# Fitting a helical minibinder to a snail dermatopontin-like protein

How does a small helical protein grip a surface made mostly of loops, where arginines and acidic side chains sit among aromatic rings? Each polar group it covers gives up water and needs a new partner, while the rings invite nonpolar contact. That is the problem posed by our target, a dermatopontin-like protein from Biomphalaria.

The target sequence, possibly one domain of the protein: MPTAHVNIFLLGLALVHGYVNEFDRPFSFKCGENKIISHLSSVHDNRFEDRVFDIFCRSVSFTRNCAQSDYVNDFRKPINFVCPSKKFLTGIESYHKNEFEDRRFRFTCCTASESPGGCNTTSYLNEYDSEMTFSLPQGQGIRGLRSSFNRYYHDRRWRLTLCKL

The starting binder, 74 residues long: MPELEKEFKEIIDRLKELAKTIKNEELRKRIEEMIKRKEELGKQAKSKEELNYFLIKVKRLLKDVEEDREEENQ

Predicted starting complex, target first:
């Protein structure tokens, strides 16, 4: 069970569920067998100029042929990533550097459908400095992630490409 | 850590002067808010390590604002 390690004094709450990382720290998250990422949430903190992430998975019929990308962005540069070969997102790894006030990301993708279908891209899931919360609709999976960095907020906004399983 | 405190203050002072030259009011207020927050955090630093942590952040902000001013002059 992940523990909320975000400073309790910042949030004023004790949470049973925790983030996958502390501010400034790297993280490596992968779903277990036969699961895809189904929930993403994130909180930004202006002291650290960084985000903590909470990630959950949902069961699917199968996953196979999993592969991790290289880091998909340089610091402060946009992310425009699509899982190759019609695969779906099952993992996220990231690290932060204070000199850049940003993170680099890499993603793990797995085959999770025999015949993946039509895709749609979300609106921005968050505003700069604001909390992000995303829950995956039933019957879909995440195939793409897009993000831009804003130097006036030292933060990123996110959009996802969702496709039918 | 008087040398770090001096450097931090010099960067904050430079940021405040550069912010005055920003003509877009919304952008100027956003940057002034960032400067004020970083100044407060640096003043509250309790160790050399903590002050150096924020020194890195104000150096980054200074570079970002300097680049903004250079781009406006193009």
């Amino acid at each position: 069970m992940p523990t909320a390690h975000v400073n309790i004094f910042l949030l004023g709450l004790a949470l049973v569920h925790g983030y996958v990382n502390e501010f400034d720290r790297p993280f490596s998250f992968k779903c277990g067998e036969n699961k895809i990422i189904s929930h993403l949430s994130s909180v930004h903190d202006n002291r650290f100029e960084d985000r903590v992430f909470d990630i959950f998975c949902r069961s699917v019929s199968f996953t196979r042929n999993c592969a991790q990308s290289d880091y998909v962005n340089d610091f402060r540069k946009p992310i425009n990533f699509v899982c190759p070969s019609k695969k779906f997102l099952t993992g996220i790894e990231s690290y932060h550097k204070n000199e850049f006030e940003d993170r680099r990301f890499r993603f793990t993708c797995c085959t999770a459908s025999e015949s993946p279908g039509g895709c749609n891209t979300t609106s921005y899931l968050n505003e700069y400095d604001s909390e992000m919360t995303f829950s995956l609709p039933q019957g879909q999976g995440i195939r793409g992630l897009r993000s831009s960095f804003n130097r006036y907020y030292h933060d990123r906004r996110w959009r996802l490409t969702l496709c039918k399983l | 850590m008087p040398e770090l405190e001096k450097e931090f203050k010099e960067i904050i002072d430079r940021l405040k002067e550069l912010a005055k030259t920003i003509k877009n009011e919304e952008l100027r207020k956003r940057i002034e808010e960032m400067i004020k927050r970083k100044e407060e955090l640096g003043k509250q630093a309790k160790s050399k390590e903590e002050l150096n942590y924020f020194l890195i952040k104000v150096k980054r902000l200074l570079k970002d604002v300097e680049e903004d001013r250079e781009e406006e002059n193009q």

All the structures and binding effects here come from computation, and none has been measured. The binder meets the target with its second and third helices. In each trial, a script mutates the parent sequence, meaning the best binder so far, and we compare the variant with that parent.

## The tyrosine loop and the middle of helix 3

We begin with D68G, in helix 3. The aspartate forms a salt bridge with target R151 and both hydrogen-bonds to and rests against target Y152. The result is a predicted loss. Glycine hardly reaches either residue, and may also loosen the helix.

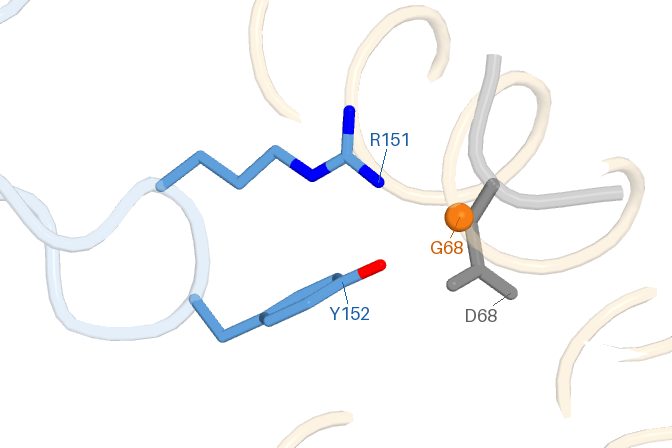
D68G beside target R151 and Y152, with the old side chain gray, the new one orange and target residues blue. In every panel, a dashed line is a polar contact in that particular model; the text goes by what most predictions agree on, which may be fewer bonds.

L27I changes a helix 2 leucine that lies against target Y152. Predicted affinity is higher, and I27 enters the parent sequence. Isoleucine keeps the contact, and binder R30 now meets the ring too, so the different branching probably helps its neighbor settle.

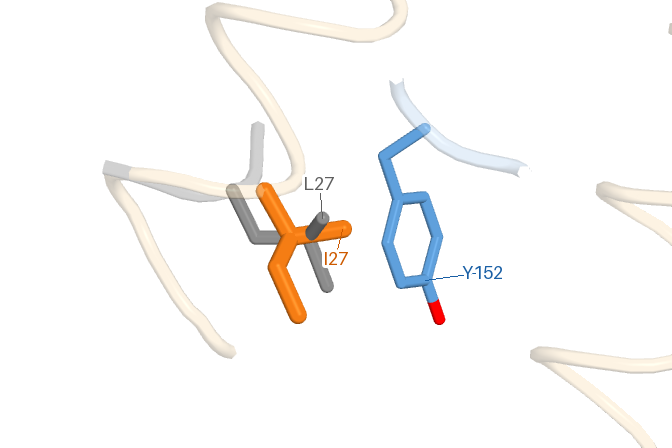
L27I beside target Y152.

Next is R60K, in helix 3. The arginine lies against target E101 and, despite their like charges, target R76, and it hydrogen-bonds to the backbone of target E99. The predicted loss is large, with no reliable bound arrangement. Lysine keeps the charge, which suggests that arginine's flat guanidinium group is what counts.

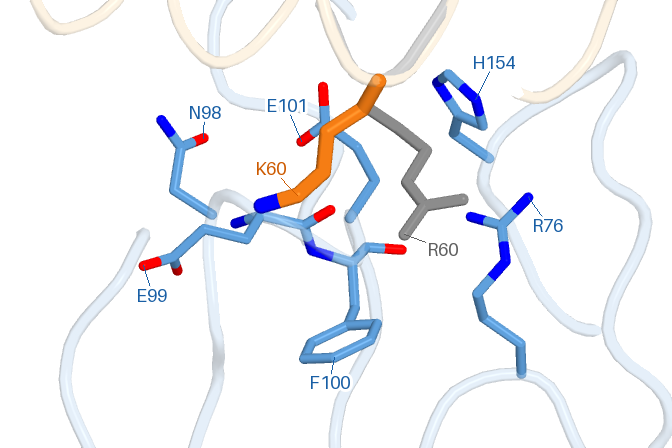
R60K laid onto the earlier pose, among target R76, E99 and E101.

D68Y replaces the aspartate that links target R151 and Y152. This is predicted to be harmful. The new ring touches Y152 but makes neither polar bond, apparently a poor exchange.

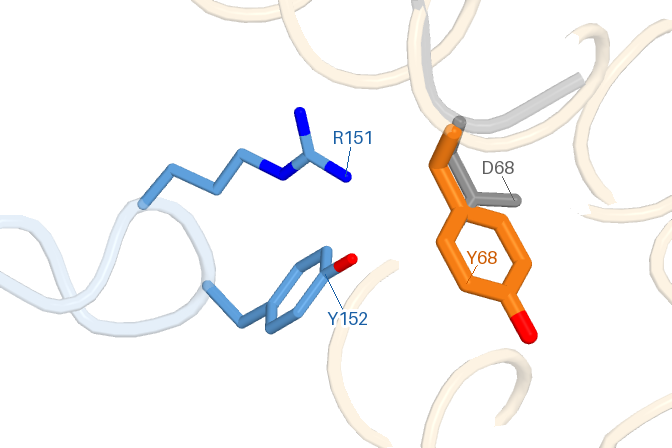
D68Y near target R151 and Y152, with the old binder laid onto the new pose.

D68T changes the same aspartate, with the same partners. The variant is predicted to bind more tightly and becomes the parent. Threonine hydrogen-bonds to both target R151 and Y152 and stays against the ring. A compact, neutral hydroxyl seems to serve better than a salt bridge, perhaps because it sheds water more easily.

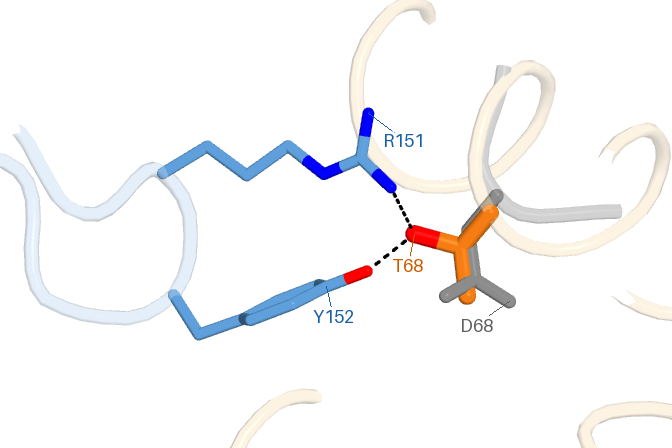
D68T beside target R151 and Y152.

## The charged face of helix 3

K57E/E71R reverses two charges. Binder K57 pairs with target E101 and hydrogen-bonds to target N98 and the backbone of target F48, while binder E71 pairs with target R151. Predicted affinity is far lower, and no convincing complex emerges. Either mutation could turn attraction into repulsion, so we cannot divide the blame.

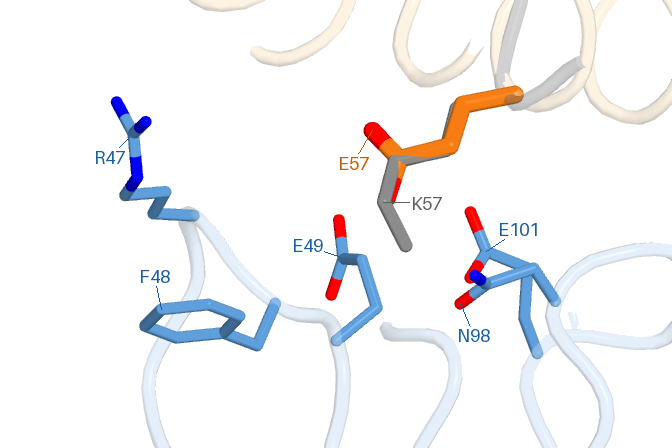
K57E laid onto the earlier pose, near target F48, N98 and E101.

D64E lengthens an aspartate that pairs with target R76, touches target R151 and hydrogen-bonds to target H154. It is computed to be unfavorable. Glutamate keeps those contacts, but binder T68 loses its hydrogen bond to R151. The extra length probably disturbs the neighbors.

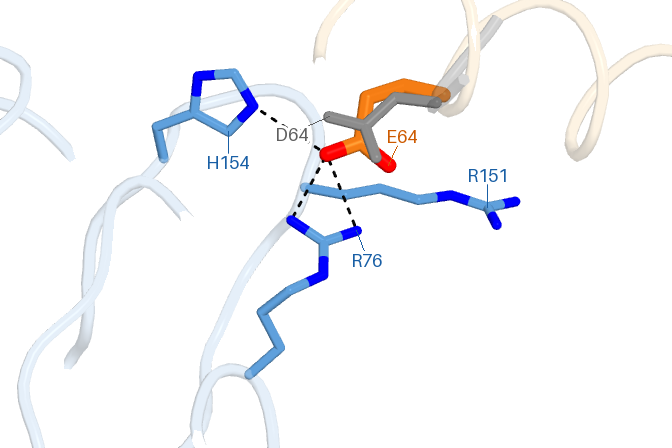
D64E among target R76, R151 and H154.

K63I replaces a lysine that has no lasting contact with the target. The mutation is predicted to be harmless but brings no gain, so K63 stays. Isoleucine finds no steady partner either, which likely explains the tie.

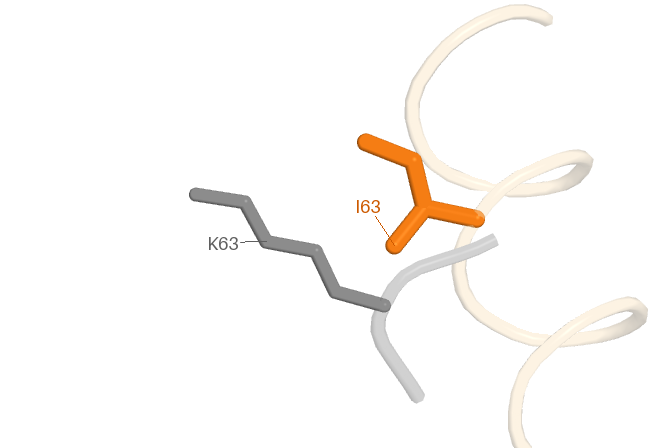
K63I, with no target residue close enough to draw.

K57F puts a ring in place of the lysine that bonds to target F48, N98 and E101. We get a predicted loss. Phenylalanine touches all of them, plus target E49, but forms no polar bonds, and binder I56 loses contact with target E99. Filling this space is apparently not enough.

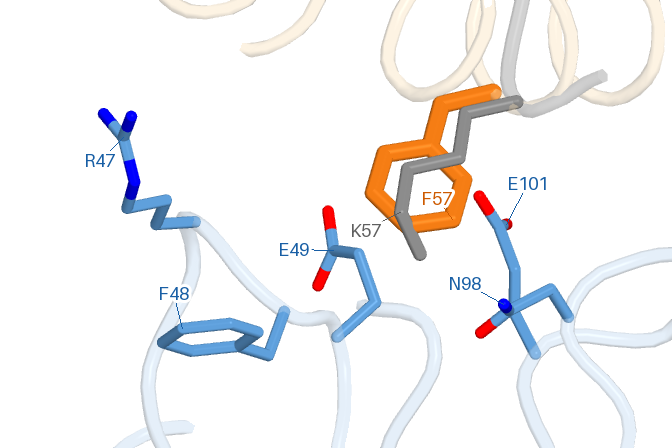
K57F among target F48, E49, N98 and E101.

E67D/T68K changes a glutamate paired with target R151 and the threonine bonded to R151 and target Y152. The variant is predicted to bind more weakly. The shorter D67 scarcely reaches R151, and K68 keeps only its contact with the ring. Either loosened link could be responsible.

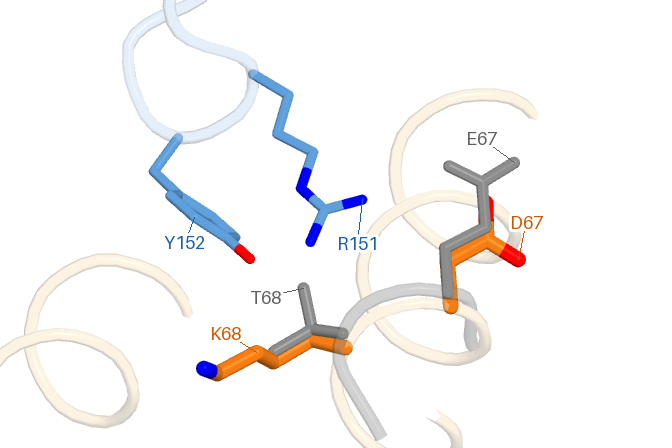
E67D/T68K beside target R151 and Y152.

## Helix 2 and the aromatic patch

In R30H/T68E, the arginine starts out paired with target D129, bonded to the backbone of target Y152, and lying against that ring and target Y153. The threonine bonds to target R151 and Y152. Together the mutations are computed to be strongly unfavorable. H30 keeps the backbone bond and Y153 but loses D129 and the Y152 ring, while E68 forms a salt bridge with R151. Binder M34 also leaves Y152, and binder K57 loses some contact with target E101. Poorer packing may contribute, though neither mutation is isolated.

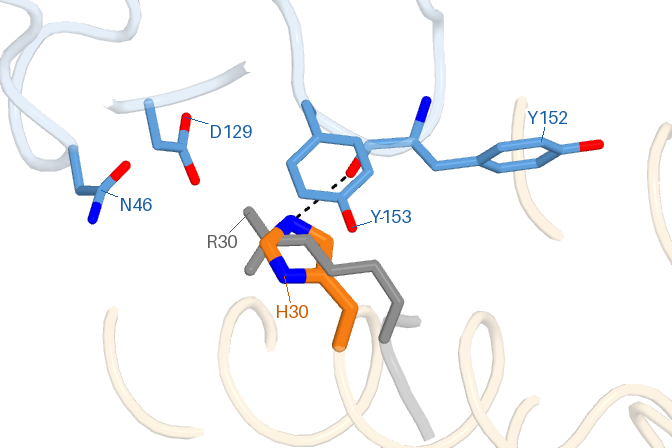
R30H near target D129, Y152 and Y153.

R30L/M34D replaces that same arginine and a methionine resting against target Y152 and H154. The pair yields a predicted gain and joins the parent sequence. L30 covers both target tyrosines without any polar bond. D34, although close to the like-charged target E49, hydrogen-bonds to H154 as binder D64 lets go of it, and binder R60 gains contact with target F100. The pair plausibly matches nonpolar to nonpolar and polar to polar, but the credit is joint.

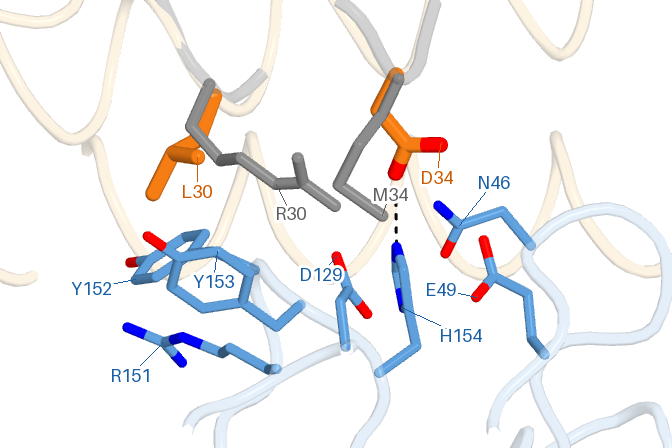
R30L/M34D near target E49, Y152, Y153 and H154.

I27M/K57R alters the isoleucine against target Y152 and the lysine held among target F48, N98 and E101. The variant is predicted to bind much more weakly. M27 still touches Y152, and R57 keeps the lysine's bonds while also reaching the backbone of target R47. Binder K38 gains a salt bridge to E101, and binder I56 slips off N98. These contacts do not explain so large a loss.

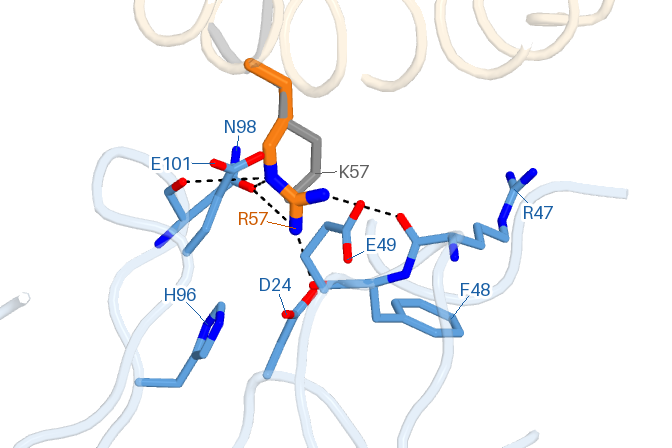
K57R near target R47, F48, N98 and E101, with the old binder laid onto the new pose.

I27L restores the original leucine where isoleucine meets target Y152. Predicted affinity is lower. Leucine still touches the ring, but binder L30 no longer does. This supports the inference that isoleucine helps position 30 reach the tyrosine.

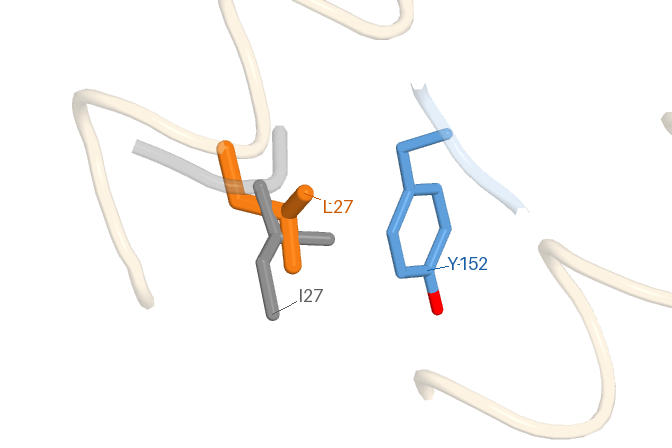
I27L beside target Y152.

## Around the target's arginines and histidine

E50D shortens a helix 3 glutamate paired with target R47. Predicted affinity is essentially unchanged, and the parent keeps E50. Aspartate makes the same salt bridge, so length seems to matter little here.

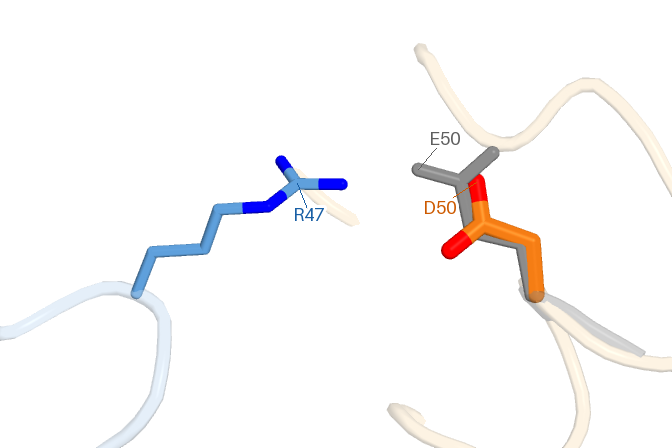
E50D beside target R47.

Y53R/R60Q changes a tyrosine that touches and hydrogen-bonds to target D24 and N98, along with the arginine that meets target R76, F100 and the E99 backbone. This is predicted to be very harmful. R53 gains a salt bridge with D24, but Q60 retains only R76, and binder F54, I56 and K57 each lose some contact. Given the R60K result, removing the arginine is a likely cause, although Y53R may contribute.

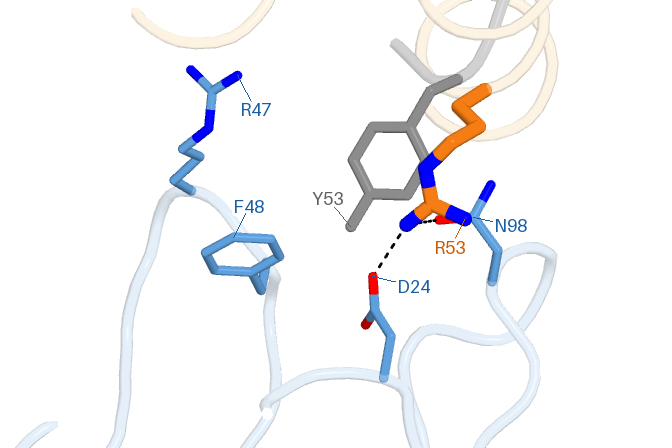
Y53R near target D24 and N98.

D64E returns, now in a parent whose aspartate pairs with target R76 and touches target R151 but has no bond to target H154. The outcome is a predicted loss. Glutamate reaches H154, while binder D34 loses it and binder R60 leaves R76. E64 also approaches the negative target E101. Once more, the longer side chain seems to work at its neighbors' expense.

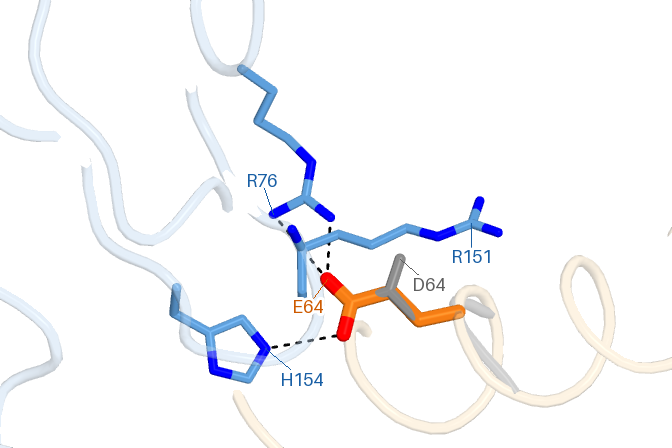
D64E among target R76, R151 and H154, with the old binder laid onto the new pose.

D34L/F54W replaces the aspartate bonded to target H154 and the phenylalanine lying against target R47. Predicted affinity is much lower. L34 touches target Y152 instead of H154, W54 stays against R47, and binder K57 loses close packing with target F48 and E101. The missing histidine bond, crowding by tryptophan, or both could be at fault.

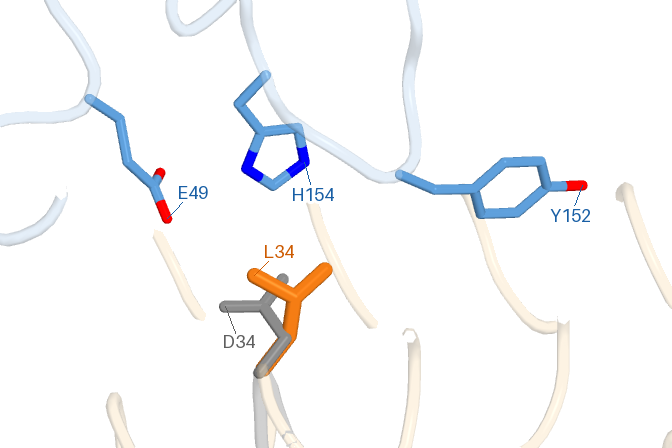
D34L near target E49, Y152 and H154.

## The whole interface

The best design carries L27I/R30L/M34D/D68T. It shows a large predicted gain over the start, and its interface is modelled with confidence.

Its sequence: MPELEKEFKEIIDRLKELAKTIKNEEIRKLIEEDIKRKEELGKQAKSKEELNYFLIKVKRLLKDVEETREEENQ

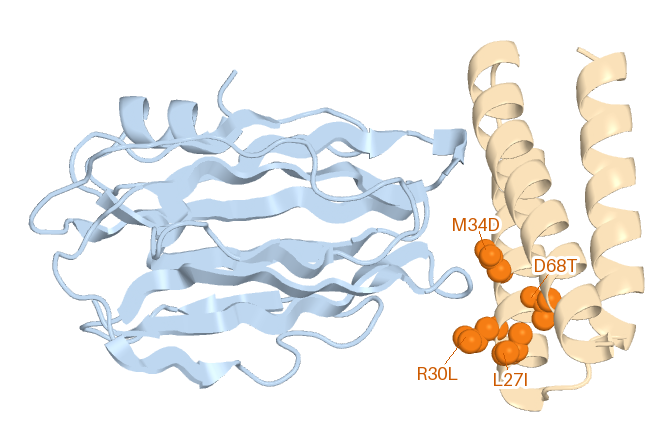
The final complex, with the target pale blue, the binder pale orange and the side chains that differ from the start as orange spheres.

So what does this target want? The predictions favor nonpolar cover for its Y152 and Y153, supplied by binder I27, L30 and I31, with isoleucine preferred over leucine at 27. Beside that patch they favor short polar side chains on the binder: threonine at 68 for target R151 and Y152, aspartate at 64 for target R76, and aspartate at 34 for target H154, the last supported only together with L30.

In the middle of helix 3, they favor keeping K57 for its bonds to target F48, N98 and E101, and R60 for its fit by target R76 and the E99 backbone. Binder Y53, F54 and I56 add surrounding contact, and binder E67 and E71 pair with target R151. Either acid at binder position 50 suits target R47, and position 63 appears tolerant.

The predictions disfavor lysine at binder position 60, glutamate at 64, an aromatic ring at 57 or 68, and glycine at 68. Matching charge is not enough on this surface: the favored side chains also have the length and shape to leave their neighbors well placed.